What Makes a Better Nanobody Against an Annelid IRF Protein

The target is an annelid protein containing an IRF tryptophan pentad repeat domain, and the sequence here may be just one domain of it. The binder is a nanobody of 113 residues.

Target sequence: MLLRPWLELHLETGDVPGLEWVDRSRSMFRILWKHRSKGNWTSLHGAVFVEWAKNTGRYSDNMDSRPNYAHLKTRLRCAINKAPDIEEVESLTNMRAYEPFKVYKFLPKPG

Starting nanobody: QVQLVESGGGLVQPGRSLRLSCAASGYDIRHFDMAWYRQAPGKQRELVASITRRGDTNYADSVKGRFTISRDNGKNTVYLQMNSLKPEDTAVYYCNVKGAKYWGQGTQVTVSS

Predicted structure:
């Protein structure tokens, strides 16, 4: 599944921890962005990166090794950065929070 | 467009009260921790009060017992009730999401006899 449809699906179903809408018009969303080395890190903080990796065939639950969360996080970051219809909302992003997160918005589709 | 508009500042005598308001548009504050900051001339901006998504509050020692932060998620608005104002409370007051990098104009509070 391509990135924007994948994000929209999981934002609508609410089935990925750390991925949620932050506006009533459902155009702006938040992703938890906690580094694995931080205190109080749990696998829930990596859920969005793992689920994206599963969608692209880069990870499966049957693997014998632990996920490389830093690598999976980088893969999602790169995918978002390449998406012409997704922008970061820097005024709402907070990487210094107890639960660090990034905020993004979907741009309007061409009419 | 994401915007926060502070209001309610003014010139008041020591011991009086003011209520500051912060109206947000373009996003829903329900999903964010919110805060009030202040900056006096020649000083660094400091955290005054914060309120979490769940309603838990925190205050700078200099304002404890005098200031109350609150939120009304239905009105998308954050408030700062400032009682027993002192000259040292004179500053520009800013509202924002906690940890924000970008700042608006704020609202001036001047406490002078």
């Amino acid at each position: 599944m391509l990135l924007r449809p994948w994000l929209e699906l999981h934002l609508e179903t609410g089935d990925v921890p750390g991925l949620e809408w932050v506006d009533r018009s459902r155009s702006m969303f938040r992703i938890l962005w906690k580094h694995r080395s931080k205190g109080n890190w749990t696998s829930l903080h990596g859920a969005v990166f793992v689920e994206w990796a599963k969608n692209t065939g880069r990870y499966s639950d049957n693997m014998d090794s632990r996920p490389n969360y830093a690598h999976l996080k980088t893969r999602l970051r790169c995918a978002i950065n390449k998406a012409p219809d997704i922008e970061e909302v820097e005024s709402l992003t907070n990487m210094r929070a107890y639960e660090p997160f990034k905020v993004y918005k979907f741009l309007p589709k061409p009419g | 467009q994401v915007q926060l508009v502070e209001s309610g500042g003014g010139l008041v005598q020591p011991g009086r009260s003011l209520r500051l308001s912060c109206a947000a548009s373009g996003y829903d504050i329900r999903h964010f921790d919110m805060a009030w900051y202040r900056q006096a001339p020649g000083k660094q901006r400091e955290l005054v009060a914060s309120i979490t998504r769940r309603g838990d509050t925190n205050y700078a020692d200099s304002v404890k017992g005098r200031f109350t932060i609150s939120r009304d998620n239905g009105k998308n608005t954050v408030y700062l009730q400032m009682n027993s104002l002192k000259p040292e409370d004179t500053a520009v007051y800013y509202c924002n999401v906690k940890g924000a990098k970008y700042w608006g104009q704020g609202t001036q509070v001047t406490v002078s006899s």

The site combines strands and loops. It includes a hydrophobic patch of target Val22, Leu92, Phe101 and Val103, with the charged Glu20, Arg24, Arg30 and Glu90 around it. Numbering runs sequentially along each chain rather than by an antibody scheme, and every mutation is in the nanobody. All structures and binding outcomes here are computed, not measured.

1. The first mutant carries His31→Glu, Phe32→Tyr and Tyr102→Phe. In CDR1, His31 rests on target Val22 and Phe32 on the hydrophobic patch; in CDR3, Tyr102 hydrogen-bonds to target Glu90. Is the binder improved? Result: It appears not; predicted binding worsens. No reliable bound arrangement emerges. Adding a charge and a hydroxyl beside nonpolar residues may be costly, since polar groups give up water on burial. The starting design stays.

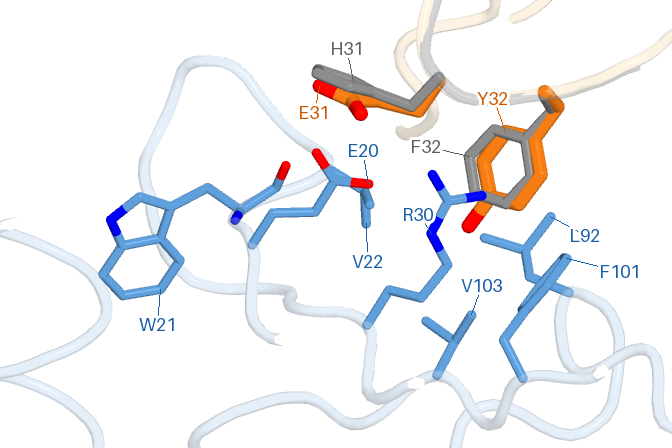
Phe32→Tyr and His31→Glu, overlaid on the earlier pose near target Val22, Leu92 and Phe101, with old side chains gray, new ones orange and target residues blue. The close-ups each come from a single predicted structure, whose polar contacts are dashed; a bond that most other predictions lack is treated as absent in the text.

2. Next come His31→Asn, Phe32→Arg, Gly99→Phe and Tyr102→Phe. The first two sites contact target Val22, Gly99 grazes target Asn94, and Tyr102 lies against target Glu90 and Ser91. How is the thermodynamic favourability of binding affected? Result: It is predicted to go down, and the docking is uncertain. Arginine plausibly suits the hydrophobic patch poorly, though four simultaneous mutations obscure the cause. None is kept.

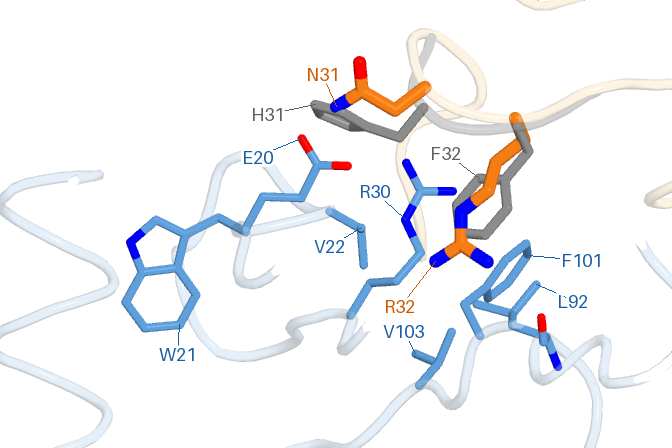
Phe32→Arg and His31→Asn, overlaid on the earlier pose near target Val22, Leu92 and Phe101.

3. Binder Arg30 lies near the like-charged target Arg24, and His31 touches target Val22. In CDR2, Arg53 forms a salt bridge with target Glu20 but sits close to target Arg30. Do Arg30→Glu, His31→Phe and Arg53→Phe strengthen binding? Result: Yes, predicted binding strengthens. Glu30 forms a salt bridge with target Arg24. Phe31 covers target Val22 and Asp23, keeping the backbone hydrogen bond to target Arg30, while Phe53 makes no lasting contact. Binder Asp28 trades its backbone bond with target Val22 for one to the backbone of target Arg24, and now touches target Asp23. Relieving two repulsions and broadening the packing probably outweigh the lost Glu20 bridge. All three mutations carry forward into the best design so far.

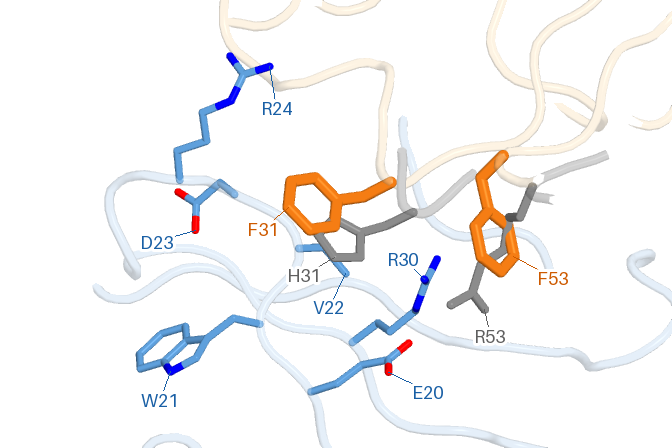
His31→Phe and Arg53→Phe beside target Glu20, Val22, Asp23 and Arg30.

4. Now take Phe31→Tyr, Phe32→Trp, Gly99→Ala and Tyr102→His. Both phenylalanines touch target Val22, Gly99's backbone now bonds to target Arg96, and Tyr102 bonds to target Glu90. Does this leave binding unchanged? Result: No, predicted binding falls sharply, with no dependable placement on the target. Tryptophan may be too bulky for the patch, but its effect is not isolated. The third mutant remains the best design so far.

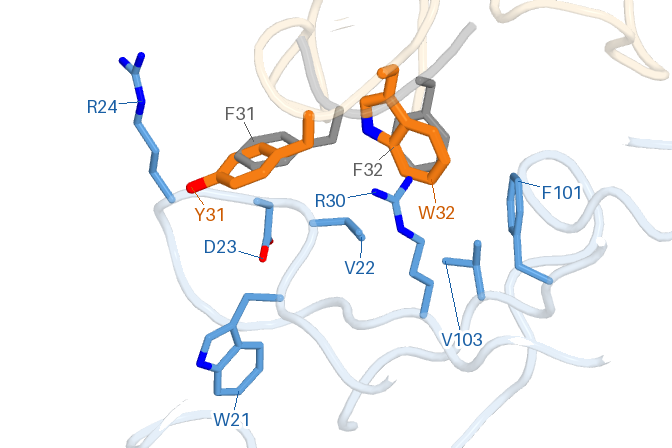
Phe31→Tyr and Phe32→Trp near target Val22, Asp23, Phe101 and Val103.

5. Phe31 covers target Val22 and Asp23. In CDR3, Lys98's backbone bonds to target Asn94, Ala100 brushes target Ser91 and Arg96, and Lys101 has no regular partner. With Phe31→His, Lys98→Tyr, Ala100→Ser and Lys101→Leu, does binding drop? Result: Yes, it drops steeply in the prediction, and the complex is poorly defined. Histidine offers less nonpolar surface than phenylalanine, which may contribute. The mutant is set aside.

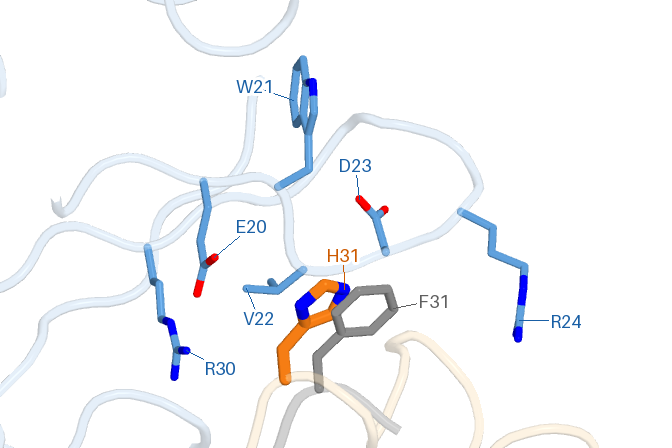
Phe31→His near target Val22, Asp23 and Arg30.

6. Asp28 holds target Arg24 by a salt bridge and a hydrogen bond, Phe32 sits on the patch, and Gly99 bonds to target Arg96. Asp28→Val, Phe32→Arg and Gly99→Thr: keep or toss? Result: Toss; predicted binding is far worse, with no trustworthy docking. The likely trouble is mismatched chemistry, with a hydrocarbon facing a charge and a charge facing hydrocarbons.

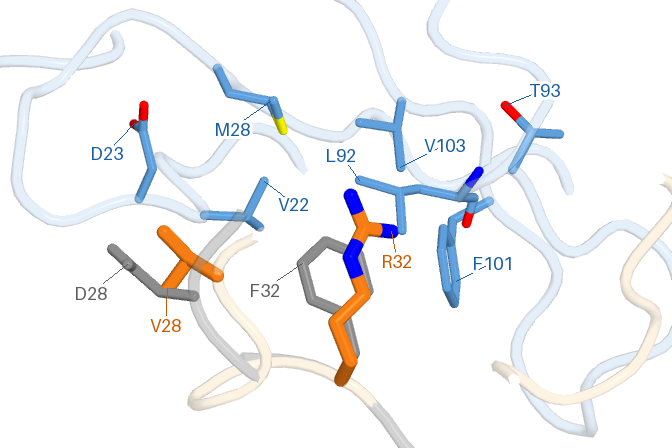
Phe32→Arg and Asp28→Val, overlaid on the earlier pose near target Val22, Asp23 and Leu92.

7. Phe31→His, Lys98→Tyr and Ala100→Ser return, this time with Phe53→Arg. Phe31 packs against target Val22, Lys98 bonds to target Asn94, Ala100 skims target Ser91, and Phe53 has no stable partner. Is the binder improved? Result: It appears not; computed binding worsens and the pose is unresolved. The loss is milder than in the fifth mutant, which could reflect either restoring Arg53 or retaining Lys101. Nothing carries forward.

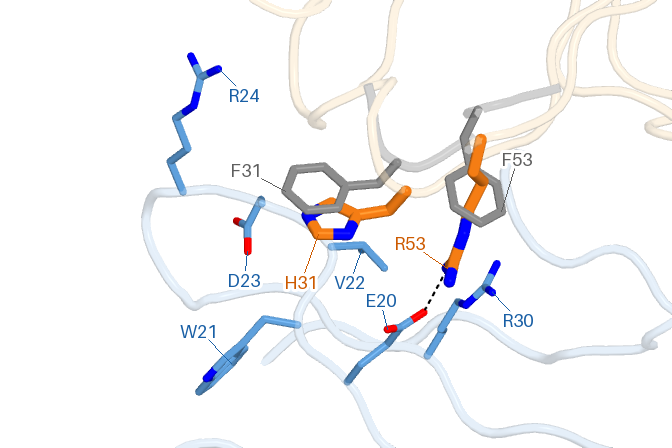
Phe31→His and Phe53→Arg near target Glu20, Val22 and Arg30.

8. Gly26 lightly touches target Met28, Tyr27 and Val97 lean on target Leu92, and Phe31 lies over target Val22. How do Gly26→Ser, Tyr27→Arg, Phe31→Leu and Val97→Glu affect the favourability of binding? Result: It is predicted to go far down, and no convincing complex forms. Two neighbours of target Leu92 become charged, which probably suits a leucine badly. The mutant is dropped.

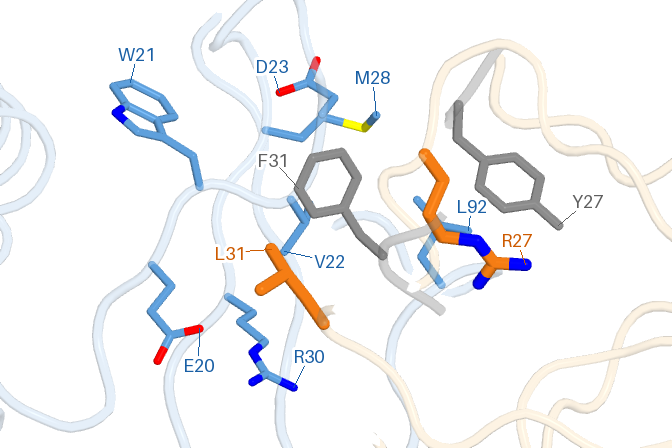
Phe31→Leu and Tyr27→Arg near target Val22, Met28 and Leu92.

9. Glu30 pairs with target Arg24, Val97 contacts target Leu92, and Tyr102 meets target Glu90 and Ser91. Do Glu30→Arg, Val97→Leu and Tyr102→Leu strengthen binding? Result: No, modelled binding gets much weaker, without a settled pose. Arginine at 30 would turn an attraction back into a repulsion, though the two leucines may also matter. All three are discarded.

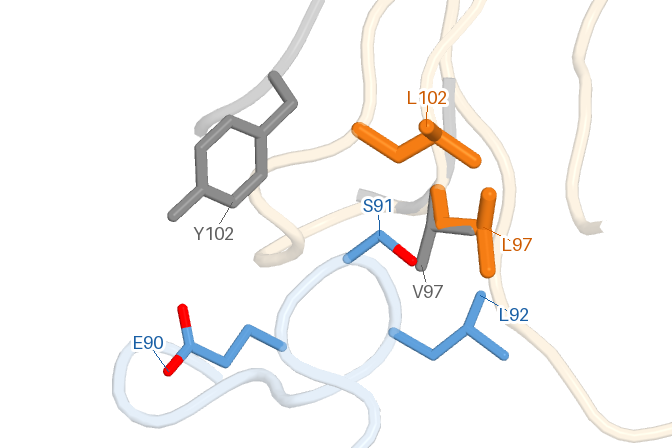
Tyr102→Leu and Val97→Leu, overlaid on the earlier pose near target Glu90, Ser91 and Leu92.

10. Consider Phe31→Ile, Phe32→Met and Val97→Leu, all hydrophobic swaps. The two rings share target Val22, while Phe32 and Val97 share target Leu92. Is binding unchanged? Result: No, it is expected to fall a long way, and the nanobody's placement is unclear. Hydrophobicity alone seems insufficient, so shape probably matters too. The third mutant still leads.

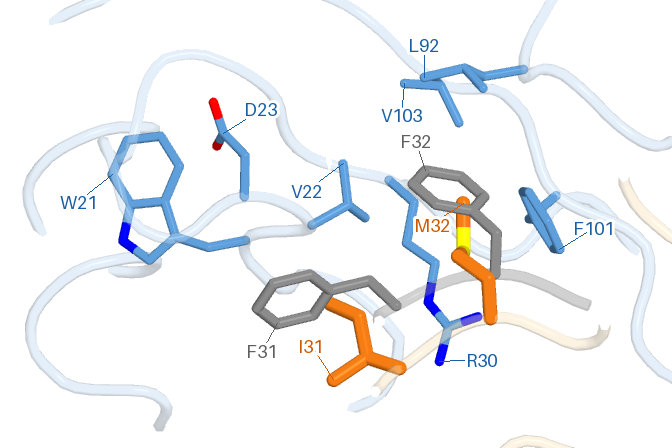
Phe31→Ile and Phe32→Met near target Val22, Leu92, Phe101 and Val103.

11. Asp28 engages target Arg24, Phe31 and Phe32 flank target Val22, and Lys98 bonds to target Asn94. Judge the mutant with Asp28→Gln, Phe31→Arg, Phe32→Leu and Lys98→Leu: does binding drop? Result: Yes, predicted binding drops heavily, leaving no credible pose. Losing an acid and both rings, while adding a positive charge near the target's arginines, is a plausible explanation. It is not kept.

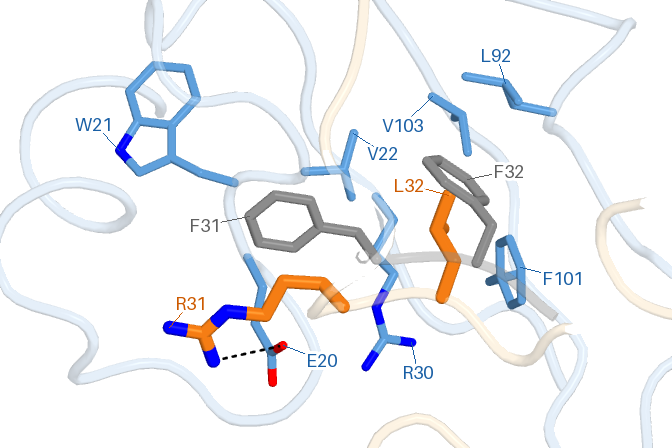
Phe31→Arg and Phe32→Leu near target Val22, Arg30 and Leu92.

12. Asp28 and Glu30 both form salt bridges with target Arg24, Lys98 bonds to target Asn94, and Lys101 has no consistent contact. Asp28→Glu, Glu30→Arg, Lys98→His and Lys101→Asp: keep or toss? Result: Toss; computed binding is much worse and the docking doubtful. Position 28 stays acidic, but that may not offset a positive residue at 30 facing target Arg24.

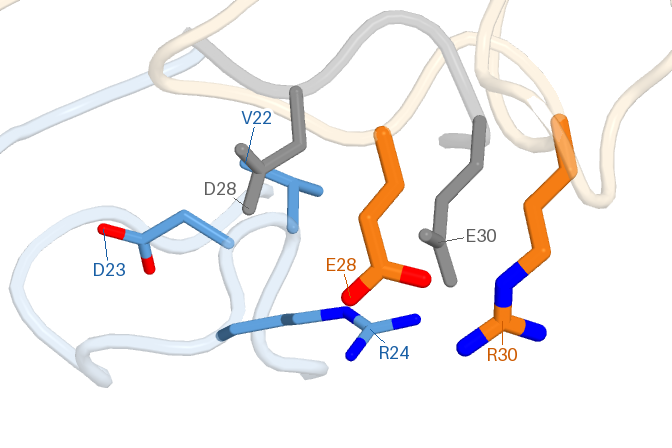
Asp28→Glu and Glu30→Arg near target Val22, Asp23 and Arg24.

13. Here Gly26→Leu, Asp28→Tyr, Phe31→Arg and Phe32→Leu all fall in CDR1. The old residues meet target Met28 (faintly), Arg24, Val22 and the hydrophobic patch, respectively. Is the binder improved? Result: It appears not; predicted binding worsens greatly, with no well-defined complex. As in the eleventh mutant, the acid and both phenylalanines vanish together, suggesting a shared cause. The best design so far stands.

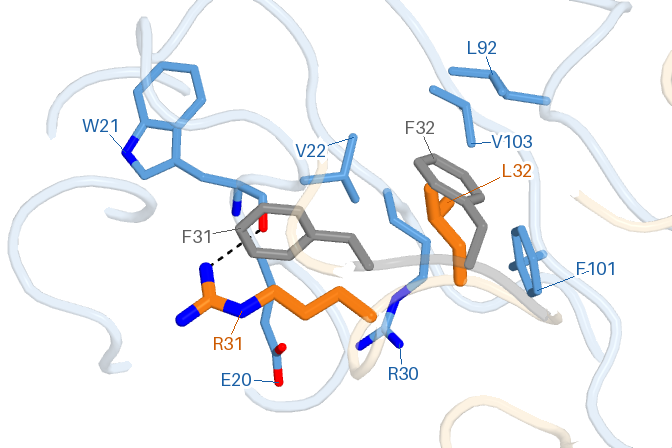
Phe31→Arg and Phe32→Leu beside target Val22, Arg30 and Phe101.

14. Asp28 pairs with target Arg24, Phe32 covers the patch, and Tyr102 bonds to target Glu90. How do Asp28→Glu, Phe32→Pro and Tyr102→Phe affect favourability? Result: It goes down markedly in the prediction, and the binding mode is uncertain. Proline has little reach and restricts the backbone, so it probably cannot stand in for the phenyl ring at 32. The mutant is left behind.

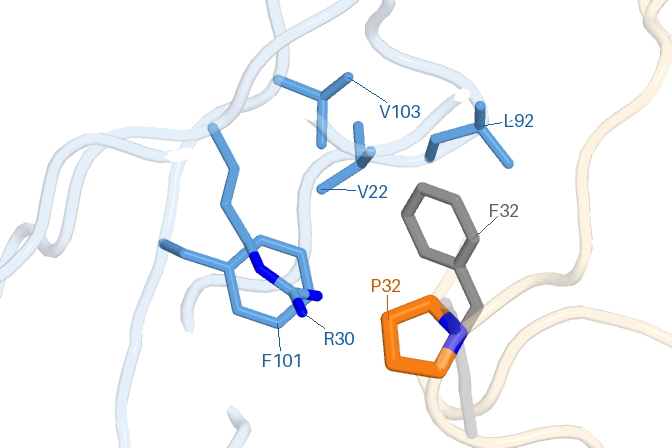
Phe32→Pro, overlaid on the earlier pose near target Val22, Leu92, Phe101 and Val103.

15. Asp28 faces target Arg24, while Phe32 and Val97 both touch target Leu92. Do Asp28→Arg, Phe32→Val and Val97→Leu strengthen binding? Result: No, it is predicted to be far weaker, with no reliable pose. Arginine would face another arginine, and valine may leave the patch underfilled. None is retained.

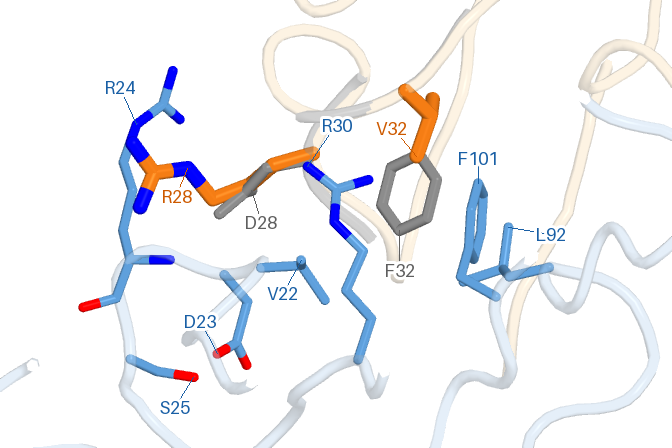
Asp28→Arg and Phe32→Val, overlaid on the earlier pose near target Val22, Arg24 and Leu92.

16. Phe31 lies on target Val22 and Asp23, the backbones of Lys98 and Gly99 bond to target Asn94 and Arg96 respectively, and Tyr102 meets target Glu90 and Ser91. Do Phe31→Tyr, Lys98→Pro, Gly99→Asp and Tyr102→Phe leave binding unchanged? Result: No, predicted binding rises greatly, and all four are kept. Tyr31 preserves the phenylalanine's contacts, and Pro98 keeps the backbone bond. Asp99 loses glycine's bond to target Arg96, but hydrogen-bonds to target Asn94 and packs against both. Phe102 touches only target Ser91. Binder Tyr27 gains target Met28, while Val97 leaves target Leu92. Proline may stiffen CDR3, and aspartate may suit its polar, positive surroundings, but neither is tested alone. Tyr31 and Phe102 also appeared in weaker mutants, always with Phe32 replaced, so they may have been harmless there.

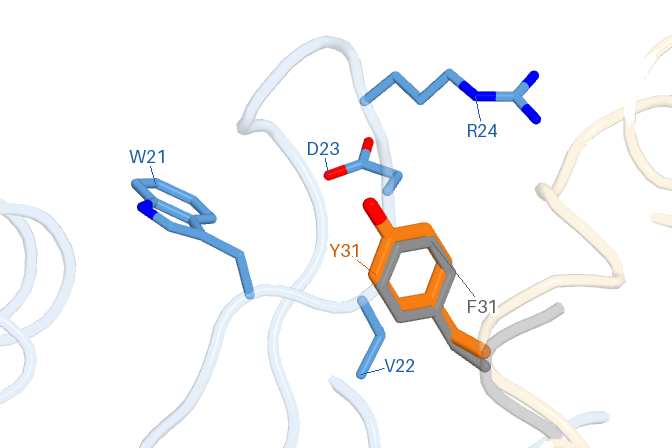
Phe31→Tyr near target Trp21, Val22, Asp23 and Arg24.

The sixteenth mutant is the best overall. It is predicted to bind far better than the start, although its modelled interface is only moderately certain.

Final nanobody: QVQLVESGGGLVQPGRSLRLSCAASGYDIEYFDMAWYRQAPGKQRELVASITFRGDTNYADSVKGRFTISRDNGKNTVYLQMNSLKPEDTAVYYCNVPDAKFWGQGTQVTVSS

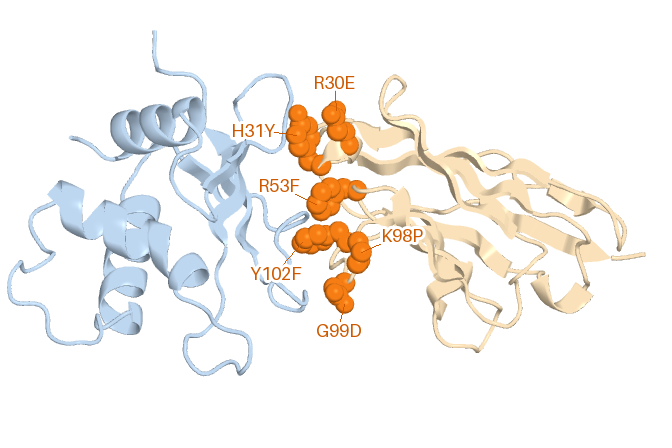
The whole final complex, with the target pale blue, the binder pale orange, and side chains that differ from the start as orange spheres.

What does this target want? Because mutations always came in groups, each preference is an inference. The predictions favor phenylalanine at binder position 32, against target Val22, Leu92 and Val103; every mutant replacing it fared worse. They favor phenylalanine or tyrosine at 31, over target Val22 and Asp23, and acids facing target Arg24, with aspartate at 28 and glutamate at 30. Binder Tyr27 supplies packing against target Met28 and Leu92. In CDR3, they favor Pro98 and Asp99 at target Asn94 and Arg96, with a ring at 102 against target Ser91; the hydrogen bond to target Glu90 appears dispensable. They argue against positive charges at binder positions 28, 30 and 31, charged residues beside target Leu92, and changing the size or polarity of Phe32.